# Interface changes in a nanobody designed against a PadR-family protein

Target, a transcription regulator PadR N-terminal domain-containing protein from Cytophagales: MVKEYLGELEELILLLIITLKDDAYGLSIRRSLKDQANRTMTIGSVHGTLNRLEKKGLAISHYSDATEVRGGRSKRIFAVTAIGKRALEKSRDIKVNLWKQIPELTIS

Starting nanobody (VHH), numbered sequentially along the chain: QVQLVESGGGLVQAEGSLRLSCLVSGDGFEDAFLGWYRQAPGKQREFVARIVTEDYIKYADSVRGRFTISKDNSKKTLYLQMGSLQPEDTAVYYCRLATRESYWGQGTQVTVSS

Modelled complex:
């Protein structure tokens, strides 16, 4: 199988899902994209990317039970799969190696 | 089709321990939200614990520190180790496998006597 391509936005959203842990849903991801990655996106575009990640097997989701949160509102919560974590680690390792080959750009 | 079968419930004295098991047949065990819920008579079903991977575990506040969720991918089995049981933990315990859809077991009764 030819290796799978991980787009920049897909990578960012997977990382945000991991950092948000059990609070990773459409609005929290959208907020974090703006706050931590300086990316402004519509909620529809965020969900479009999340649905693609799920279809690729890089993320999974479920609807929380209404009784899990005060207020009774179900949320679609995301988590990164084992395949998704592997894709992130591969992307990171490639970039880290390239950065080390350009010392004047290294931030230490 | 996914089927879930709980076992390990029963009658136990307060401060006792029980271990629940949930055997999952079918696809999807390894990359799914796996969880335990419970329902006492006359009350709403409530969340107890959830696991996706060993790095993604959540507990309800009422059981944190007393219950431990885990899973064994090779046996397709979800576990709940329940310690320091109190009468308030008396309920039918359900396991759940969730992706976009939810699958539930039929439940196992846990009764904690005072």
């Amino acid at each position: 199988m030819v290796k799978e391509y991980l787009g920049e936005l897909e990578e960012l959203i997977l990382l945000l899902i991991i950092t948000l842990k059990d609070d990773a849903y459409g609005l929290s991801i959208r907020r974090s994209l703006k706050d931590q990655a300086n990316r402004t996106m519509t909620i529809g575009s965020v969900h479009g990317t999340l649905n693609r990640l799920e279809k690729k097997g890089l993320a999974i989701s479920h609807y929380s039970d209404a009784t899990e949160v005060r207020g009774g509102r179900s949320k679609r919560i995301f988590a990164v799969t084992a395949i998704g974590k592997r894709a992130l680690e591969k992307s990171r390792d490639i970039k880290v190696n390239l950065w080390k080959q350009i010392p004047e750009l290294t931030i230490s | 089709q996914v089927q879930l079968v709980e076992s390990g419930g029963g009658l136990v004295q307060a401060e006792g321990s029980l271990r629940l098991s949930c055997l999952v047949s079918g696809d999807g065990f390894e990359d799914a939200f796996l969880g335990w819920y419970r329902q006492a008579p006359g009350k709403q079903r409530e969340f107890v614990a959830r696991i996706v991977t060993e790095d993604y575990i959540k507990y309800a506040d009422s059981v944190r520190g007393r219950f431990t969720i885990s899973k064994d991918n090779s046996k397709k089995t979800l576990y709940l180790q329940m310690g320091s049981l109190q009468p308030e933990d008396t309920a039918v315990y359900y396991c759940r496998l969730a992706t976009r859809e939810s699958y539930w077991g039929q439940g196992t009764q846990v009764t904690v006597s005072s």

The site centred on the target's strand residues I60 to Y63 and I77 to A79, bordered by charged K21, D22, E54, E68 and K85. All three binder CDRs and part of the framework met this surface. Every structure and binding change described here was computed, not measured.

## Step 1: D31V, K58V, T99L

The D31V/K58V/T99L variant was expected to bind far more weakly than the starting design, the initial running best. No reliable pose emerged. D31 (CDR1) had rested against target T81, K58 (CDR2) had formed a salt bridge with target D22, and T99 (CDR3) had only grazed the site. Losing the charge pair may have contributed, but no change was isolated.

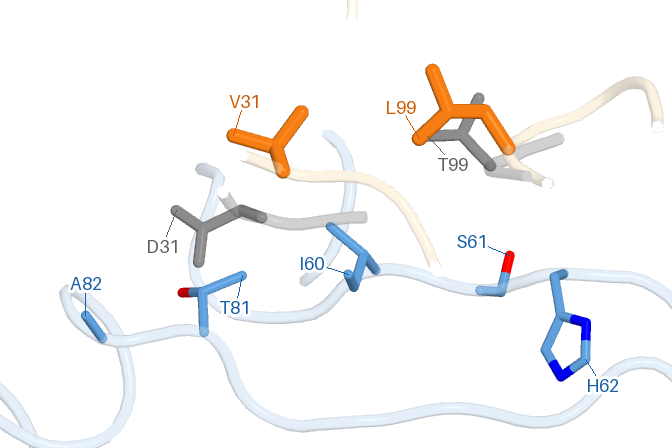
T99L and D31V near target I60, H62 and T81, with old side chains gray, new ones orange and target residues blue. These views use one predicted model apiece and draw its polar contacts as dashes; some don't hold up in repeat predictions, and the text doesn't count them.

## Step 2: F33Y

Following F33Y, the predicted complex was much less stable and could not be placed with confidence. F33 in CDR1 had lain across target I60, S61, H62, I77, F78 and A79. Tyrosine adds only a hydroxyl, which suggested that this strand surface had little room for extra bulk or a buried polar group.

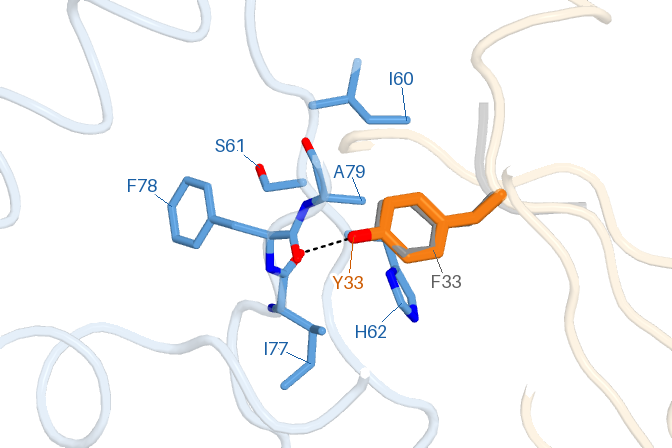
F33Y with target I60 to H62 and I77 to A79.

## Step 3: Y56W, A98S, E101T

Relative to the running best, Y56W, A98S and E101T made the modelled interaction stronger, and all were carried forward. In CDR2, W56 covered target K21, D22 and A79, as tyrosine had. In CDR3, S98 kept alanine's packing against target H62 and added a hydrogen bond to it, a plausible but unisolated source of the gain. Position 101 made no lasting contact either way.

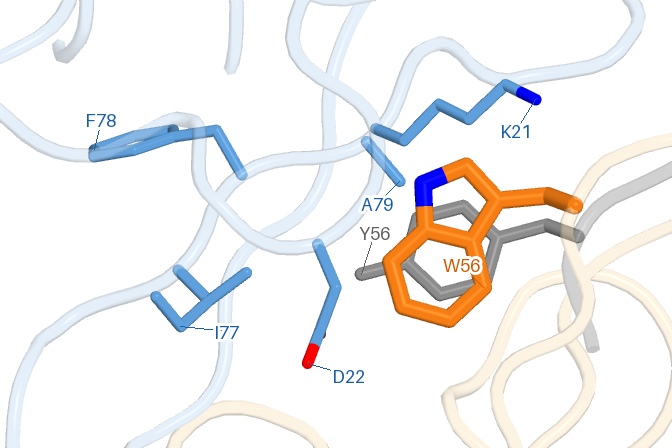
Y56W beside target K21, D22 and A79.

## Step 4: V52I, S98L, R100Y

V52I, S98L and R100Y gave a far worse predicted binder, with no dependable pose. V52 (CDR2) had sat against target A79, and R100 (CDR3) had paired with target E54, though near the like-charged target R76. The new side chains could supply neither that salt bridge nor S98's hydrogen bond, and the larger residues at 52 and 98 may have crowded the strands.

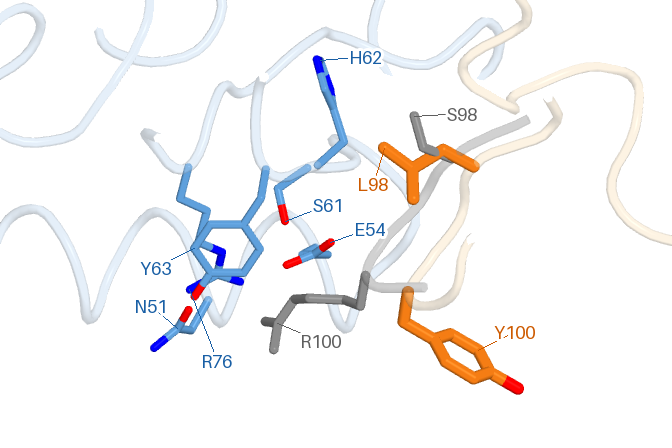
R100Y and S98L near target E54, H62 and R76.

## Step 5: T53D

The computed consequence of T53D was strengthened binding, and the variant became the running best. In CDR2, threonine's hydrogen bond to target K85 became a salt bridge, and binder W56 gained a hydrogen bond to the target K21 backbone. Because this change came alone, the gain belonged to it, probably through the carboxylate complementing the lysine's positive charge.

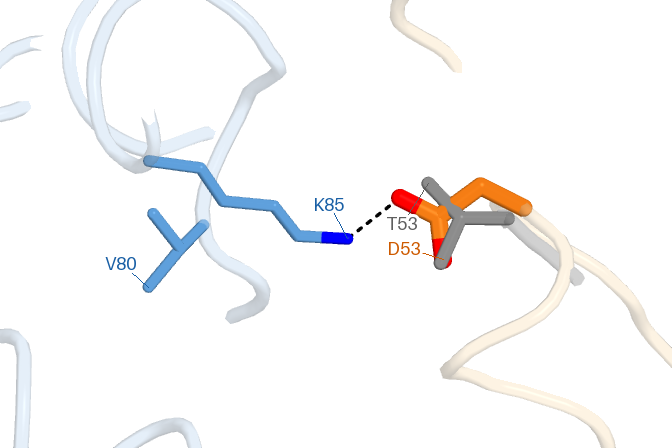
T53D with target V80 and K85.

## Step 6: G28N

The G28N variant was expected to bind on par with the running best and was not retained. Neither residue at this CDR1 position held a steady target contact. Elsewhere, binder D31 gained a hydrogen bond to the target A82 backbone, while binder Y37 lost its packing and R96 its salt bridge with target E68.

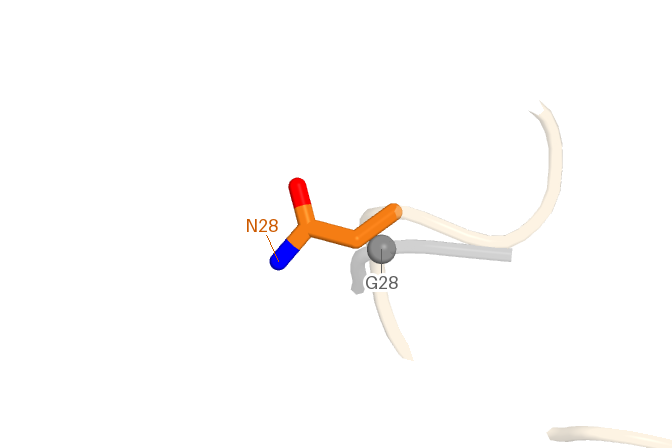
G28N, with no target residue close enough to be drawn.

## Step 7: D31T, D53V, D55N

Following D31T, D53V and D55N, the modelled complex was far less stable. Both CDR2 salt bridges to target K85 disappeared: V53 only brushed target V80, and N55 had no lasting partner. T31 left target T81, and binder W56 lost its hydrogen bond to target K21. Removing both charges facing K85 was a plausible cause.

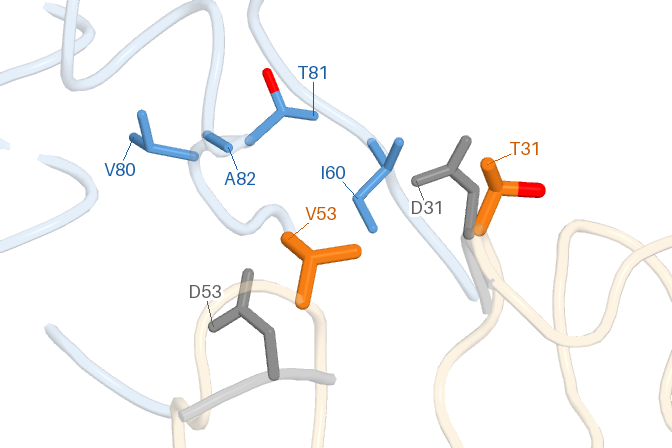
D53V and D31T near target I60, V80 and T81, with the old binder laid onto the new pose.

## Step 8: D53R, S98T, R100H

Relative to the running best, D53R, S98T and R100H made the predicted interaction much weaker, leaving no trustworthy pose. Arginine put a positive charge where aspartate had paired with target K85. Threonine added a methyl beside target H62, and the shorter, mostly neutral histidine was a poor candidate to pair with target E54. Any of these could have mattered.

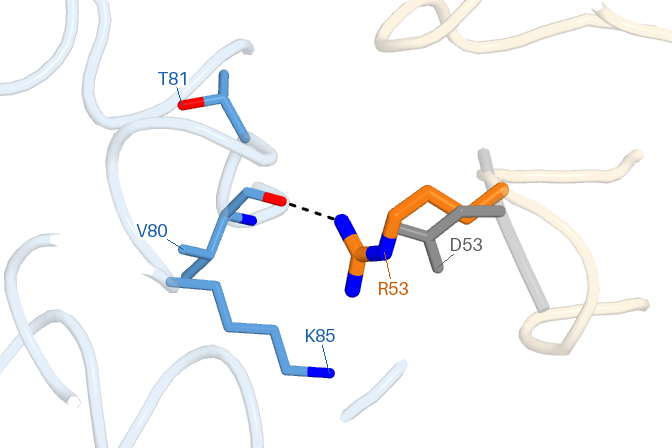
D53R near target V80, T81 and K85.

## Step 9: R50H, D53E, D55F

R50H, D53E and D55F yielded a worse predicted binder. In CDR2, R50 had packed against target H62 and paired with target E68, which H50 scarcely reached. E53 kept its charge but traded target K85 for packing on target T81 and a hydrogen bond to the A82 backbone. F55 leaned on target A82 and K85, and binder W56 moved from target K21 to I18 and V80. The new contacts apparently did not repay the lost salt bridges.

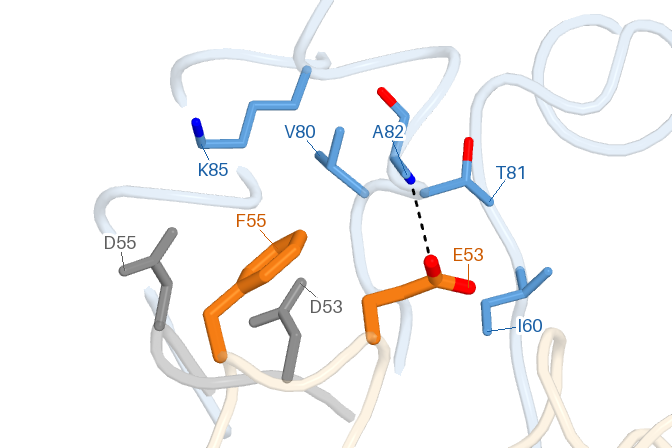
D53E and D55F near target T81, A82 and K85.

## Step 10: D53G, W56R, R100S

The predicted consequence of D53G, W56R and R100S was greatly weakened binding. R56 hydrogen-bonded to the backbones of target K21 and F78, but G53 lost the salt bridge to target K85, as did the unchanged binder D55. S100 gave up target E54 and merely grazed target S61. Backbone hydrogen bonds again seemed unable to replace charge pairs.

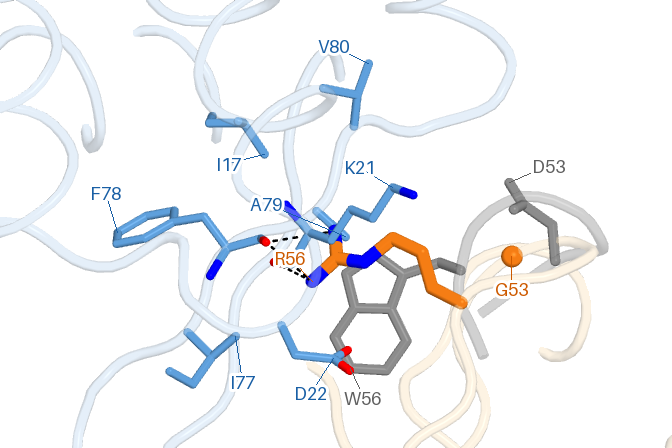
W56R and D53G near target K21, F78, A79 and V80.

## Step 11: F33W, D53E, R96Y

The F33W/D53E/R96Y variant was expected to show far weaker binding than the running best, and its pose was unresolved. Tryptophan may have been too large for phenylalanine's place on the target strands, and glutamate lengthened the side chain facing target K85. R96 in CDR3 had bonded to the target Y63 backbone and paired with target E68; tyrosine lacked the charge for that pairing.

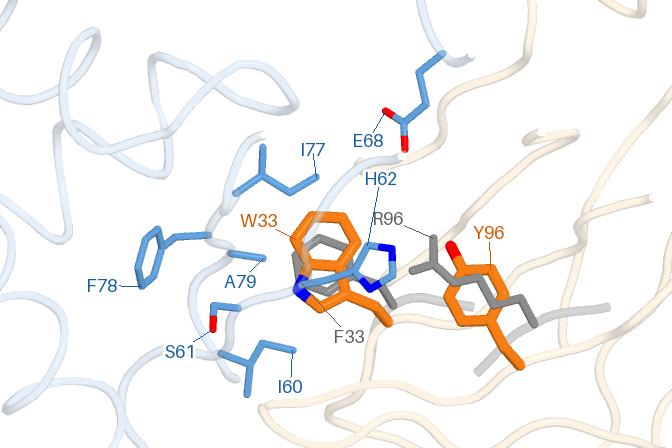
F33W and R96Y near target I60, H62, E68 and I77.

## Step 12: F33P, D53N, S98N

Following F33P, D53N and S98N, the computed complex was much less stable, with no credible pose. Proline removed the aromatic ring from the target strands and restricted the CDR1 backbone. Asparagine neutralised the charge facing target K85 and enlarged the side chain against target H62. These effects could not be separated.

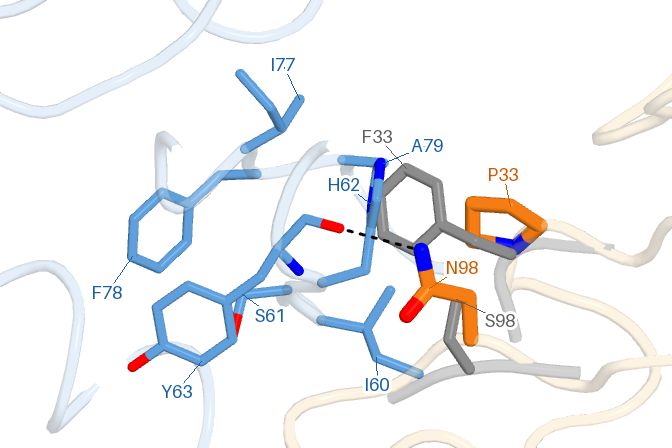
F33P and S98N near target I60 to Y63 and I77 to A79.

## Step 13: F33W, R50E, R100Y

Relative to the running best, F33W, R50E and R100Y made the modelled interaction far weaker, and no placement was convincing. Besides enlarging the central ring, the changes removed the arginines paired with target E68 and E54. Glutamate at binder position 50 would probably have repelled target E68.

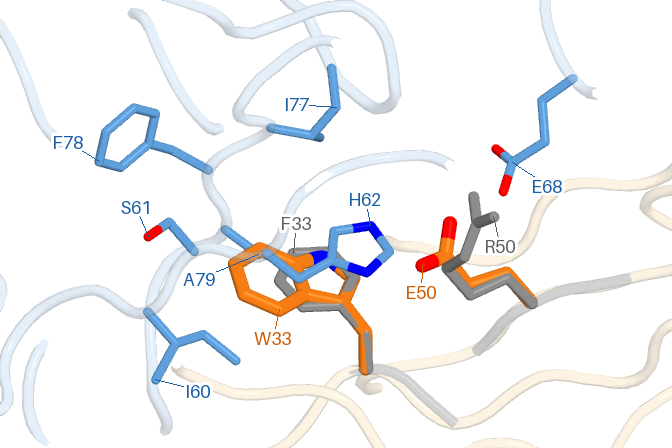
F33W and R50E near target H62, E68 and I77, with the variant laid onto the earlier design's pose.

## Step 14: F33Y, K58N, R96L

F33Y, K58N and R96L produced a much worse predicted binder without a reliable pose. K58N and R96L removed positive charges that had paired with target D22 and E68. F33Y had already caused a large loss alone, so this step revealed little about the other two.

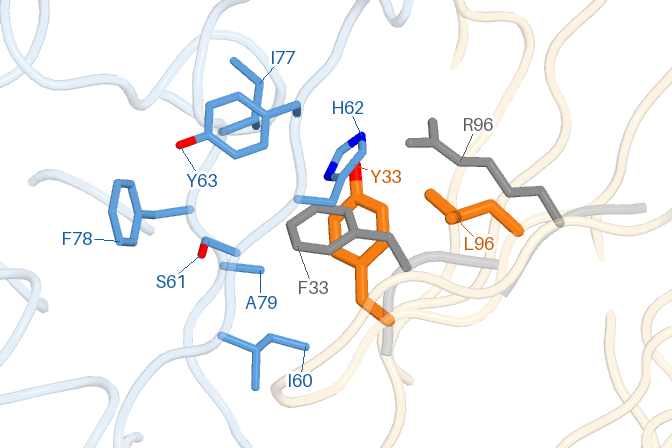
F33Y and R96L near target I60 to Y63 and I77 to A79.

## Step 15: G28N, W56N, S102E

The computed consequence of G28N, W56N and S102E was strengthened binding, and all three were carried forward. N56 kept the hydrogen bond to the target K21 backbone without tryptophan's packing, while N28 and E102 (CDR3) made no steady contacts. Binder D31, F47 and R50 gained hydrogen bonds involving target A82, T67 and D22, respectively. Binder Y37 lost target E68, and R45 lost a salt bridge to target D65. G28N alone had been neutral, but the contacts did not reveal which change drove the gain.

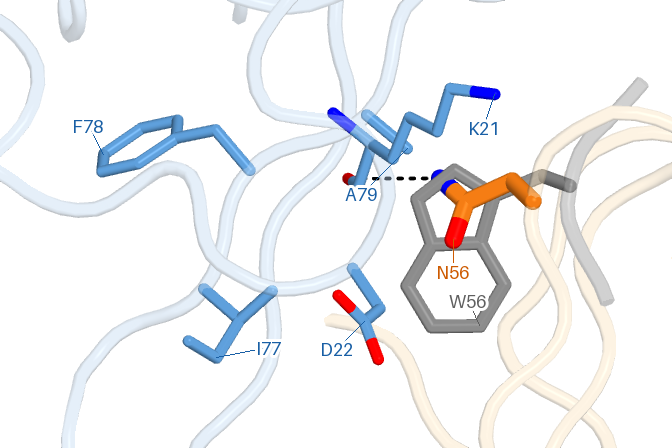
W56N beside target K21, D22 and A79.

## Step 16: R50H, R96W, T99Q

The R50H/R96W/T99Q variant was expected to bind much more weakly than the running best. H50 replaced the salt bridge to target E68 with a hydrogen bond and packing, and lost the target D22 backbone. W96 abandoned the target Y63 backbone to pack against target H62, possibly displacing binder S98, which lost its contacts there. Q99 only skimmed the target.

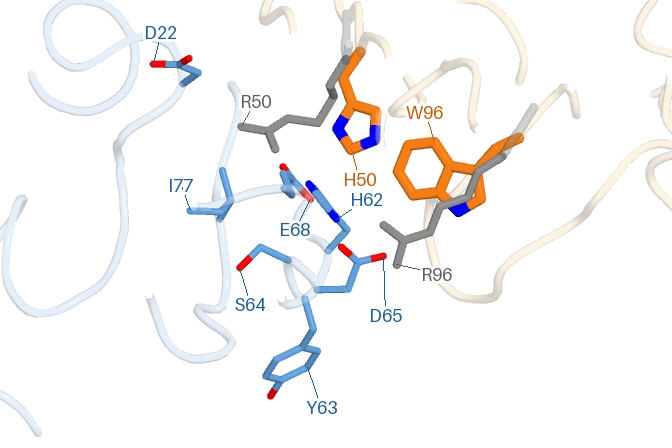
R50H and R96W near target D22, H62, Y63 and E68.

## Step 17: V52H, D53Y, T99Q

Following V52H, D53Y and T99Q, the predicted complex was far less stable and had no dependable pose. Histidine brought a polar ring to valine's small contact with target A79, and tyrosine removed the charge paired with target K85. Both seemed likelier causes than the change at peripheral binder position 99.

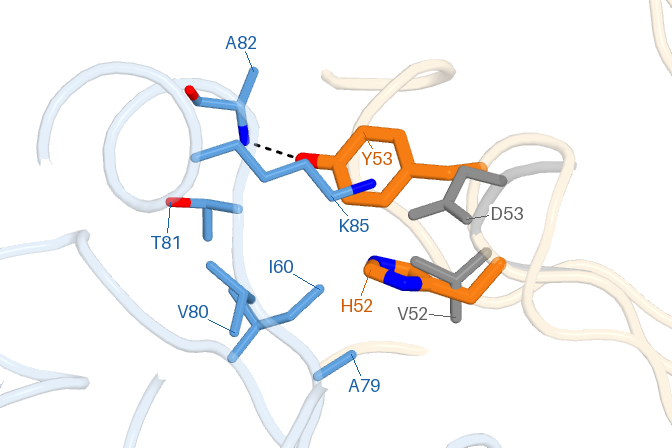
D53Y and V52H near target A79, V80 and K85.

## The final design and the target's preferences

The best design came from step 15 and differed from the start by G28N, T53D, Y56N, A98S, E101T and S102E. Its interface was modelled confidently, and its predicted binding was far stronger than the starting design's.

Final sequence: QVQLVESGGGLVQAEGSLRLSCLVSGDNFEDAFLGWYRQAPGKQREFVARIVDEDNIKYADSVRGRFTISKDNSKKTLYLQMGSLQPEDTAVYYCRLSTRTEYWGQGTQVTVSS

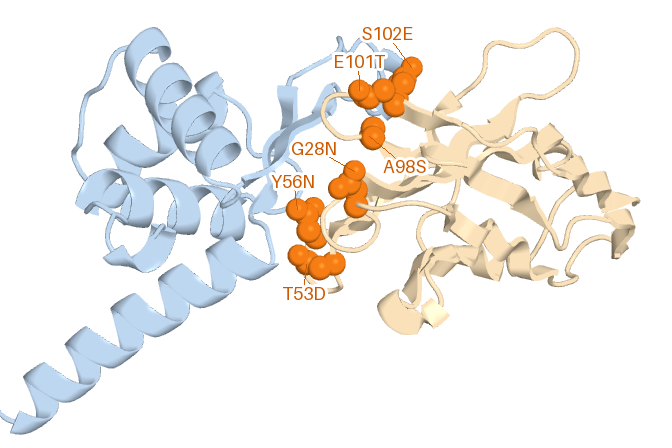
The final complex, with the target pale blue, the binder pale orange and side chains that differ from the start as orange spheres.

The predictions favored phenylalanine at binder position 33, lying across the target strands, and aspartate at 53, paired with target K85. These two preferences were supported by single changes.

Evidence elsewhere came from combined changes. It favored arginines at binder positions 50 and 100 for target E68 and E54, and at 96 for the target Y63 backbone. Small side chains suited the strands: valine at 52 against target A79 and serine at 98 bonding to target H62. Binder D31 and K58 were best left against target T81 and D22. Position 56 accepted either an aromatic ring or an asparagine that bonded to the target K21 backbone.

The predictions argued against replacing F33, even with tyrosine, against adding bulk at 52 or 98, and against exchanging the surrounding salt bridges for neutral or like-charged side chains.